Engineer: A lone tryptophan stands among the tyrosines and lysines of this site on a bacterial MPN domain-containing protein.

The target is: MDNLFFQDKNQIYKVNLHKEAYNQIIYYCDRANPYEIGSVLIGNYSLNQTTANILQITPPPKDSIQAKYNFHRGSSGLIKVLDTVWNQGQYYLGEWHYHPNMSSFPSSIDKKQMMILSQDKRLKCPEPILIIIGGHKGNWNINVRLFANNKEIILYNL

The starting 64-residue minibinder is: MTEDERKLFELEHLINERQVELGLDPDDAITPEDDAEYDRLFAAVFDANPELKAIARFAARRAQ

Computed backbone of the complex, before any changes:
């Protein structure tokens, strides 16, 4: 399979989800079903800074917590991975998680968390990306959102 | 999890449950009271959690 490309309706915000990263995400989703799972998106920006390249994901933290109506991505091992990839010129770009056997549509809380991340100057992540995988093996779906300028921006698969 | 992290998780769970059970539009699912409490708990969790602060070191440098 090839990389997955996404952009907003105005073609201002662009995401290139590399096939290696997508395959890692799907591997974890399939193994986690029927449970939620998630981790951090890692990559860089194109030379003209118009495209975010998602090159890999971190391993899902083992201290993550699931409940009927909520999922908390843990942090075990995250700083070590972030430090390692940072030395390779790759950065935190956002978050992904899996809605097992359900749609990939973001919840109100998914949106709230990402909006806070984009707006909190202490976090220094003004355009975080959210990827949600829904469905199951043989029938995956994907939703990609970007949060910038106090707005949720829908990115459409090309 | 710290106690503030658990309170935040519980508030998130309540909001998500209410959205699902009442069929609320995501844009309307968070009341002003919940929104204010969310922001208070988030600030407490952020101030207590060095790993959240560490993300700032490793975020994209595109915005300077």
């Amino acid at each position: 399979m090839d990389n997955l490309f996404f952009q907003d309706k105005n073609q201002i915000y662009k995401v290139n989800l590399h096939k290696e990263a997508y395959n890692q995400i799907i591997y974890y989703c399939d193994r986690a079903n029927p449970y939620e799972i998630g981790s951090v998106l890692i990559g860089n920006y194109s030379l003209n800074q118009t495209t975010a390249n998602i090159l890999q994901i971190t391993p899902p933290p083992k201290d993550s917590i699931q409940a009927k109506y909520n999922f908390h991505r843990g942090s075990s091992g995250l700083i070590k991975v972030l430090d390692t990839v940072w030395n390779q010129g790759q950065y935190y770009l956002g978050e992904w998680h899996y809605h097992p056997n359900m749609s990939s549509f973001p919840s109100s809380i998914d949106k709230k968390q990402m909006m806070i991340l984009s707006q909190d100057k202490r976090l220094k992540c003004p355009e975080p990306i959210l990827i949600i995988i829904g469905g199951h093996k043989g029938n995956w779906n994907i939703n990609v959102r970007l949060f910038a300028n106090n707005k949720e921006i829908i990115l459409y698969n090309l | 999890m710290t106690e503030d992290e658990r309170k935040l998780f519980e508030l998130e769970h309540l909001i998500n449950e209410r959205q699902v059970e009442l069929g609320l539009d995501p844009d309307d699912a968070i009341t002003p009271e919940d929104d204010a409490e969310y922001d208070r708990l988030f600030a407490a969790v952020f101030d207590a959690n060095p790993e959240l602060k560490a993300i700032a070191r490793f975020a994209a440098r595109r915005a300077q």

How does it sit?

Analyst: Every structure and outcome here comes from computational prediction, with nothing measured at the bench. Binder helix 1 lies against target Tyr69, Asn70 and Ile109, helix 2 against target Lys112 and Ile116, and helix 3 reaches that tryptophan, target Trp86. Each mutant is compared with the template, meaning the best design so far. Residues are the binder's unless I assign them to the target.

Engineer: What is the net effect on predicted binding of changing Phe9 to Trp?

Analyst: A predicted loss. Phe9, in helix 1, rests against target Ile65, Ala67, Asn70, Phe71 and His72, and its backbone hydrogen-bonds to that asparagine. Trp keeps the packing but loses the bond, and His13 and Glu21 let go of target Tyr69. The larger ring may displace the helix.

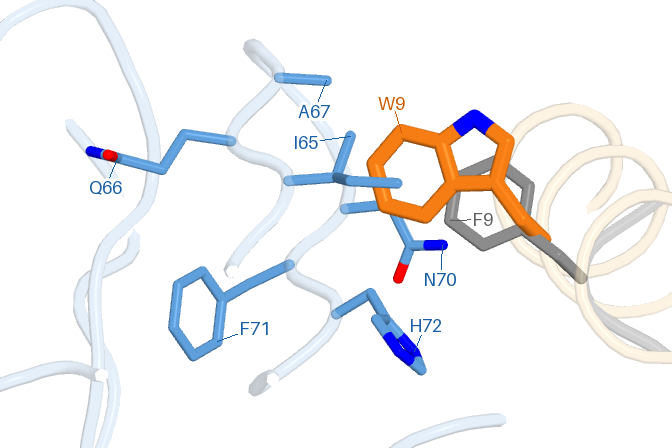
Phe9 to Trp beside target Ile65, Asn70, Phe71 and His72, with the old side chain gray, the new one orange and target residues blue. These views use one predicted model apiece and draw its polar contacts as dashes; the text goes by what most predictions agree on, which may be fewer bonds.

Engineer: Would Phe9 to Leu with Phe42 to Arg hurt how the binder sticks?

Analyst: Yes, it's predicted to hurt. Leu9 reaches only target Ile65 and His72 and loses the backbone bond. In helix 2, Arg42 touches target Ile116 as Phe did. Leucine may be too small, or the charge may suit isoleucine poorly, but the effects can't be separated.

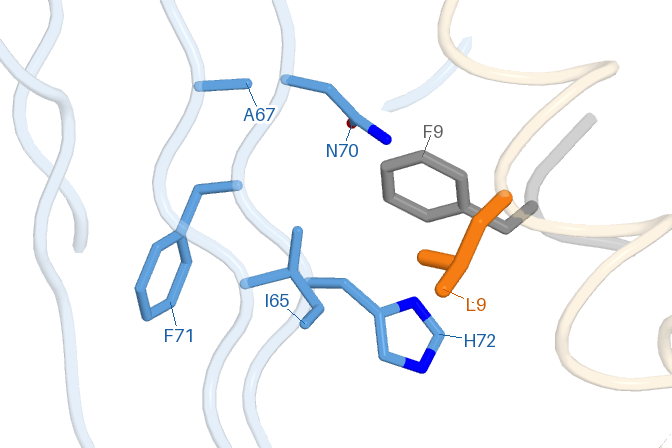
Phe9 to Leu, with target Ile65, Ala67, Asn70, Phe71 and His72.

Engineer: Is Phe46 to Gln with Ala60 to Leu likely to harm binding?

Analyst: Yes, it's expected to be harmful. In the template, Phe46 in helix 2 leans on target Arg122 and Leu123, and Ala60, in the tail after helix 3, meets target Tyr45. The mutant can't be placed reliably, so there are no new contacts to explain the loss.

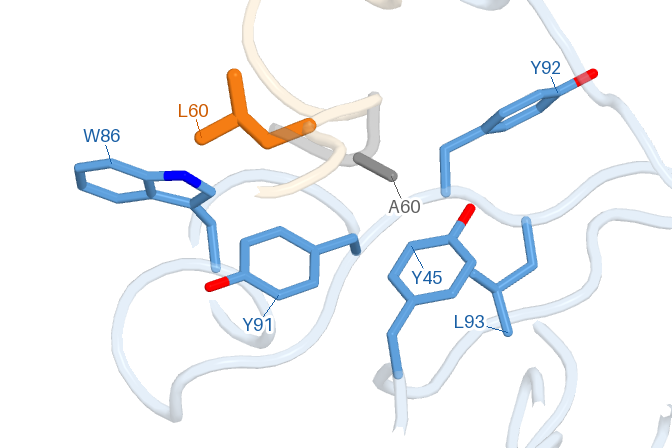
Ala60 to Leu, with target Tyr45, Trp86, Tyr91 and Tyr92.

Engineer: Is predicted binding better after Ala60 to Asp, or not?

Analyst: Far better in the prediction, and this mutant becomes the template. Asp60 sits against target Tyr45 just as alanine does, so the contacts don't explain the gain. A negative charge may suit the nearby target surface, which includes Lys124.

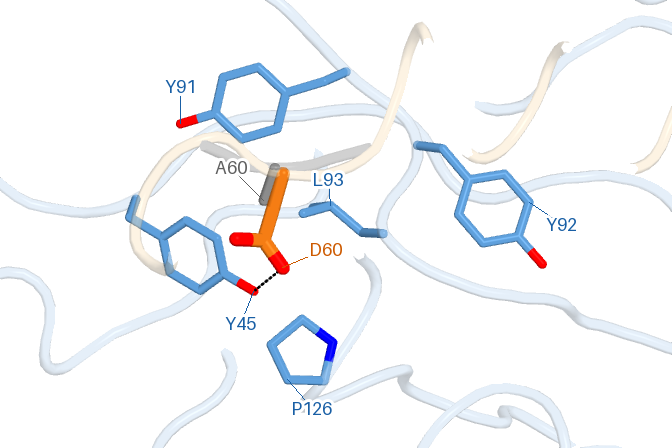
Ala60 to Asp, with target Tyr45, Tyr91, Tyr92 and Pro126.

Engineer: Is the Ala29 to Glu mutant worth synthesizing, going by its predicted binding?

Analyst: No, it's predicted to bind worse. Ala29, in the loop after helix 1, grazes target Ser108, while Glu finds no lasting partner. Gln19 loses its bond to that serine's backbone and Pro26 loses its packing there, which suggests a disturbed loop.

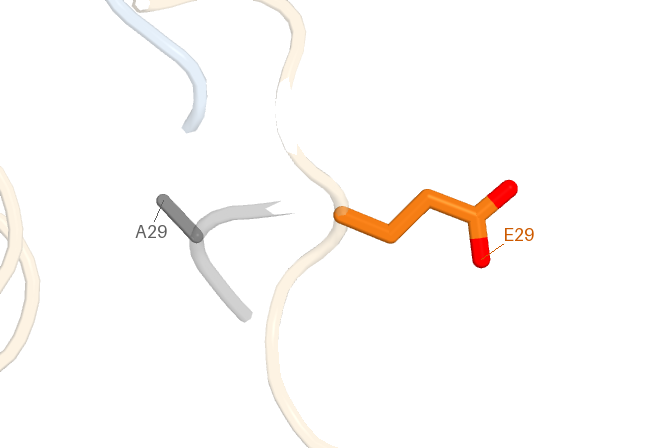
Ala29 to Glu, with the old binder laid onto the new pose and no target residue near enough to draw.

Engineer: With Asp60 in place, what is the net effect of Phe9 to Trp?

Analyst: Again a net loss in predicted binding. Trp adds target Phe71 to this template's packing, but the backbone bond to target Asn70 goes, as does the bond from His13 to the backbone of target Tyr69. Extra ring surface apparently can't repay those bonds.

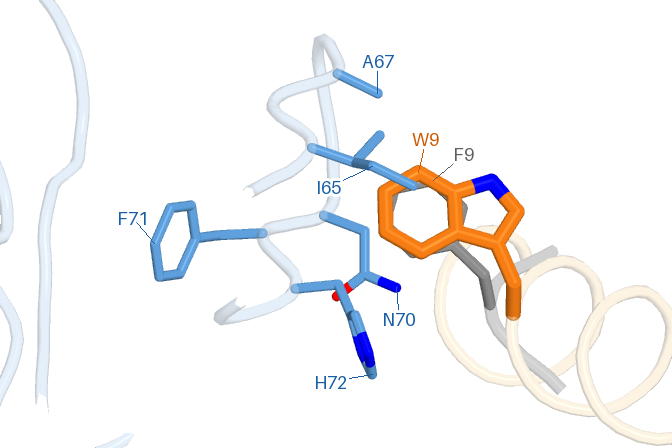
Phe9 to Trp, with target Ile65, Ala67, Asn70, Phe71 and His72.

Engineer: Would Arg61 to Tyr hurt the binder's grip?

Analyst: Yes, it's predicted to hurt badly. This tail position moves from target Trp86 to target Tyr91. Arg62 loses its bond to the backbone of target Gln49, and Glu51 its salt bridge to target Arg73. A rigid ring replacing a flexible, charged chain may shift this whole end.

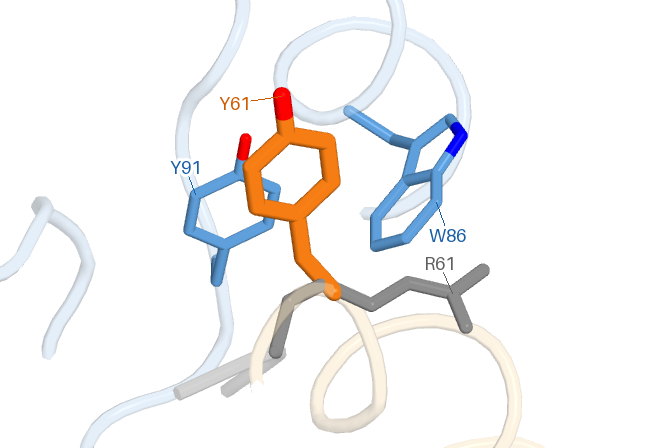
Arg61 to Tyr, with target Trp86 and Tyr91.

Engineer: Is Ala63 to Ser likely to be harmful?

Analyst: No, it's expected to be neutral, and the template stays. Ala63 has no settled contact, whereas Ser touches target Trp86. A small polar group so near the chain's end probably buries too little to matter.

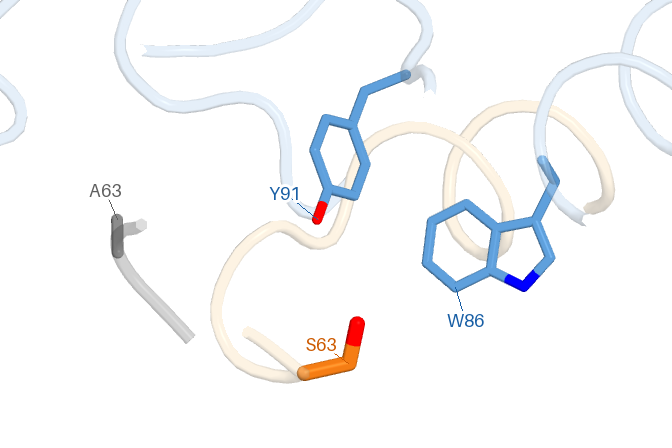
Ala63 to Ser near target Trp86 and Tyr91, with the old binder laid onto the new pose.

Engineer: Is computed binding better after Pro26 to Asp and Leu52 to Glu?

Analyst: Better, yes, as modelled, and both edits join the template. In the loop, Pro26 only rests on target Ser108, while Asp hydrogen-bonds to it and takes over from Asp27 in pairing with target Lys111. In helix 3, Leu52 hardly reaches target Leu123, while Glu forms a salt bridge with target Arg73, despite lying near target Glu95. Both acids find positive partners, so either could be responsible.

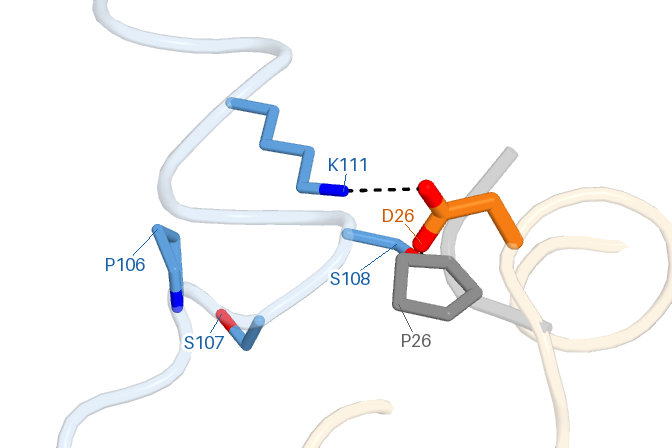
Pro26 to Asp, with target Pro106, Ser107, Ser108 and Lys111.

Engineer: Is Arg61 to His worth making if I want higher predicted affinity?

Analyst: No, it's expected to bind more weakly. Arg61 has no stable partner in this template, and His settles against target Tyr45 and Tyr91, while Val20 loses target Met102. Those contacts explain little, though both replacements tried here give up a full positive charge, which may matter.

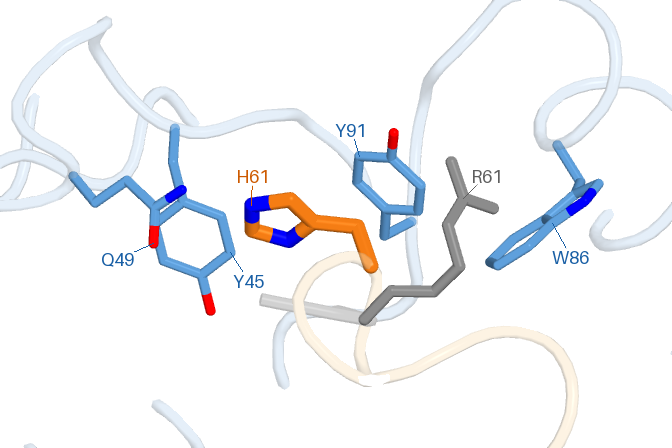
Arg61 to His, with target Tyr45, Gln49, Trp86 and Tyr91.

Engineer: What is the net effect of Tyr38 to Phe together with Phe42 to His?

Analyst: A net gain in predicted binding, so the template takes both helix 2 edits. Phe38 still lies against target Ile109 and Lys112, and packing replaces tyrosine's hydrogen bond to target Gln113. His42 keeps the contact with target Ile116. The hydroxyl seems dispensable, but such similar contacts don't reveal which edit helps.

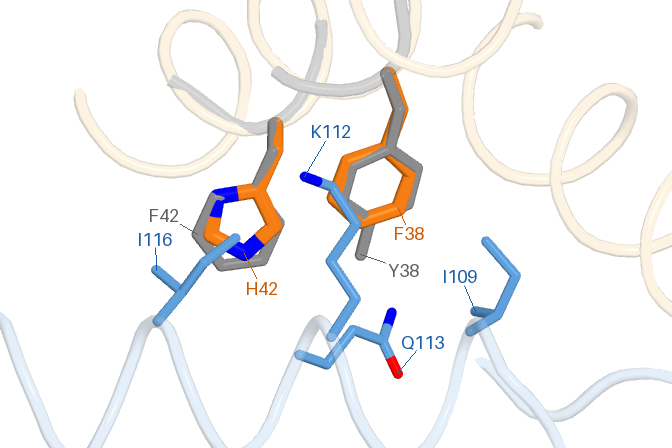
Tyr38 to Phe and Phe42 to His, with target Ile109, Lys112, Gln113 and Ile116.

Engineer: Would Asp26 to Asn with Phe58 to Gln hurt?

Analyst: Yes, binding is expected to fall sharply. Neutral Asn26 loses the salt bridge to target Lys111 and only skims target Ser108. Phe58, in helix 3, covers target Ile79, Leu82, Asp83 and Trp86, whereas Gln offers just a hydrogen bond to the backbone of target Tyr92. A charge pair and hydrophobic packing vanish together, and either could be costly.

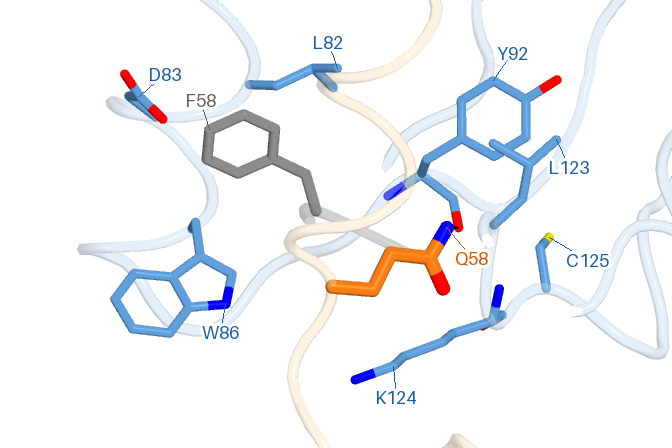
Phe58 to Gln, with target Leu82, Asp83, Trp86 and Tyr92.

Engineer: Is Phe9 to Lys with Ile15 to Phe likely to be harmful?

Analyst: Yes, it's predicted to be very harmful. Lys9 retains only target Ile65 and His72, and both it and Glu12 lack the template's bonds to target Asn70. Further along helix 1, Phe15 meets target Ile109 as Ile does. I suspect the missing ring at position 9, though this pair doesn't isolate it.

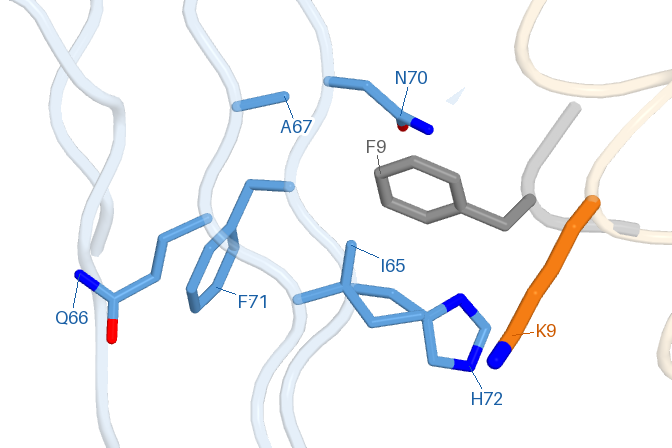
Phe9 to Lys, with target Ile65, Ala67, Asn70, Phe71 and His72.

Engineer: Does modelled binding improve after Asp35 to Leu and Phe46 to Trp, or not?

Analyst: No, it's predicted to be far worse. Leu35, in helix 2, touches target Lys112 but can't keep aspartate's salt bridge to it. Position 46 leaves target Leu123 for target His72, and Ala54 comes off target Ile79. The lost charge, the bulkier ring or both may be to blame.

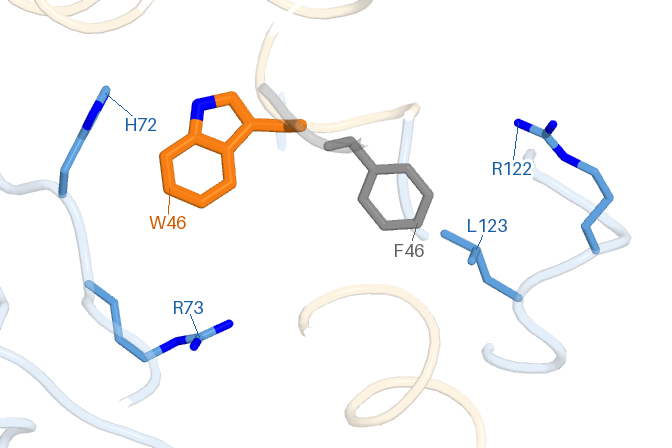
Phe46 to Trp, with target His72, Arg73, Arg122 and Leu123.

Engineer: Is Glu12 to Tyr worth synthesizing, judging by its expected affinity?

Analyst: No, it's predicted to bind much worse. From helix 1, Glu12 hydrogen-bonds to target Asn70 and Gln113. Tyr lies against target Asn70 and Ile109 but makes neither bond, and Asn16 loses its bonds to target Asn70 and Ser107. The ring seems to break up a polar network that the carboxylate fits.

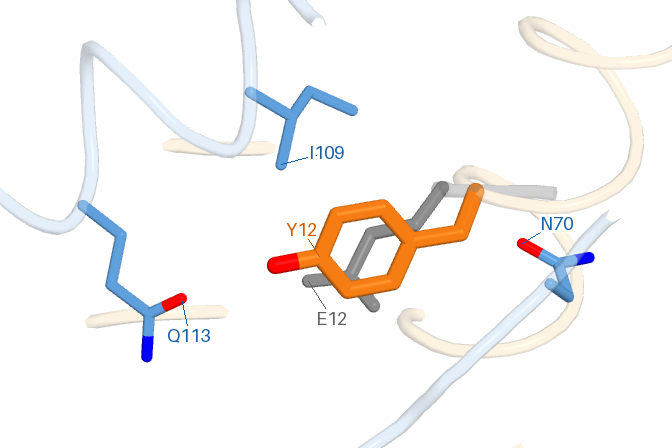
Glu12 to Tyr, with target Asn70, Ile109 and Gln113.

Engineer: What is the net effect of His13 to Tyr with Asp35 to Glu?

Analyst: No real change is predicted, so neither is kept. Tyr13, in helix 1, adds target Ala67 to histidine's contacts with target Tyr69 and Asn70, and Glu35 preserves the salt bridge to target Lys112. Phe9 loses its backbone bond, so gains and losses may cancel.

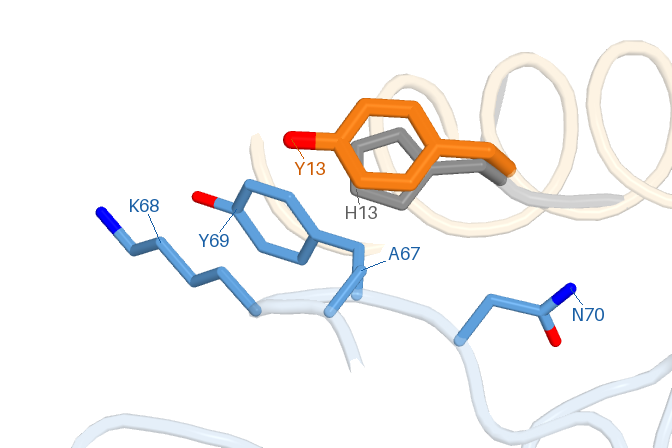
His13 to Tyr, with target Ala67, Lys68, Tyr69 and Asn70.

Engineer: Would Phe9 to Tyr with Asp60 to Ala hurt how it sticks?

Analyst: Yes, it's predicted to hurt a great deal. Tyr9 loses target Ala67 and Phe71 along with the backbone bond. In this template Asp60 forms a salt bridge with target Lys124, which Ala merely brushes. Undoing an edit that helps on its own probably contributes, but the added hydroxyl may too.

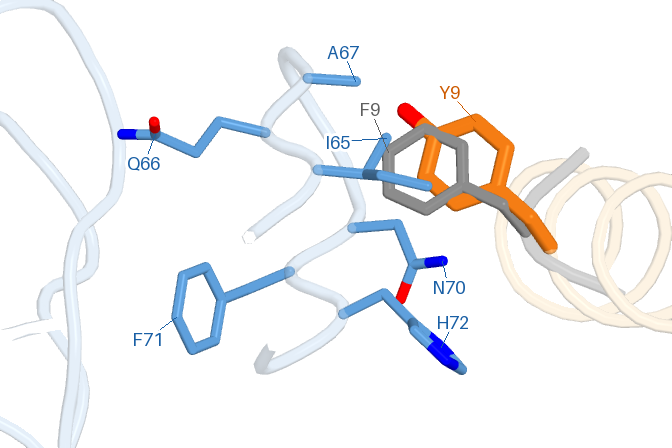
Phe9 to Tyr, with target Ile65, Ala67, Asn70, Phe71 and His72.

Engineer: Which design comes out best overall?

Analyst: The template carrying Pro26 to Asp, Tyr38 to Phe, Phe42 to His, Leu52 to Glu and Ala60 to Asp. It is predicted to bind far better than the start, with a confidently modelled interface.

Its sequence is: MTEDERKLFELEHLINERQVELGLDDDDAITPEDDAEFDRLHAAVFDANPEEKAIARFADRRAQ

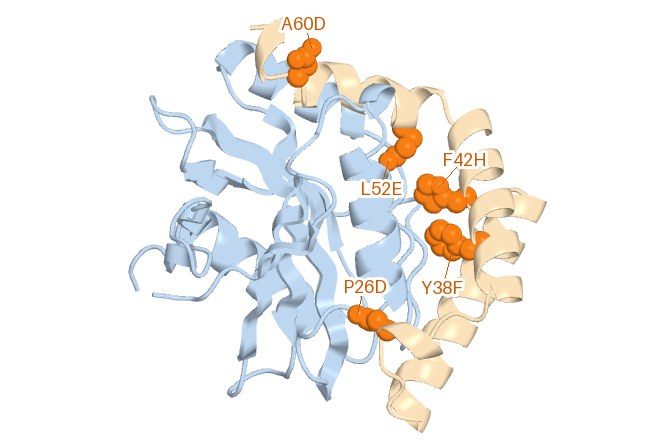
The final complex, with the target pale blue, the binder pale orange and side chains that differ from the start as orange spheres.

Engineer: What does this target want from a binder?

Analyst: The predictions favor acids facing its positive residues: Asp60 at target Lys124, Asp26 at target Lys111, Glu52 at target Arg73, and Asp or Glu at position 35 by target Lys112. Only Asp60 shows its benefit as a single edit. They also favor Phe9 against target Ile65 through His72, Phe58 on the patch around target Leu82 and Trp86, Phe46 on target Leu123, and Glu12 linking target Asn70 and Gln113. Phe38 and His42 are favored as a pair.

They disfavor enlarging Phe9 to Trp, putting rings in place of Glu12 or Arg61, and adding an unpartnered acid at position 29. Paired edits also caution against other replacements for those phenylalanines at 9, 46 and 58, and against neutralizing the acids. Added packing that costs existing hydrogen bonds or salt bridges is seldom predicted to pay.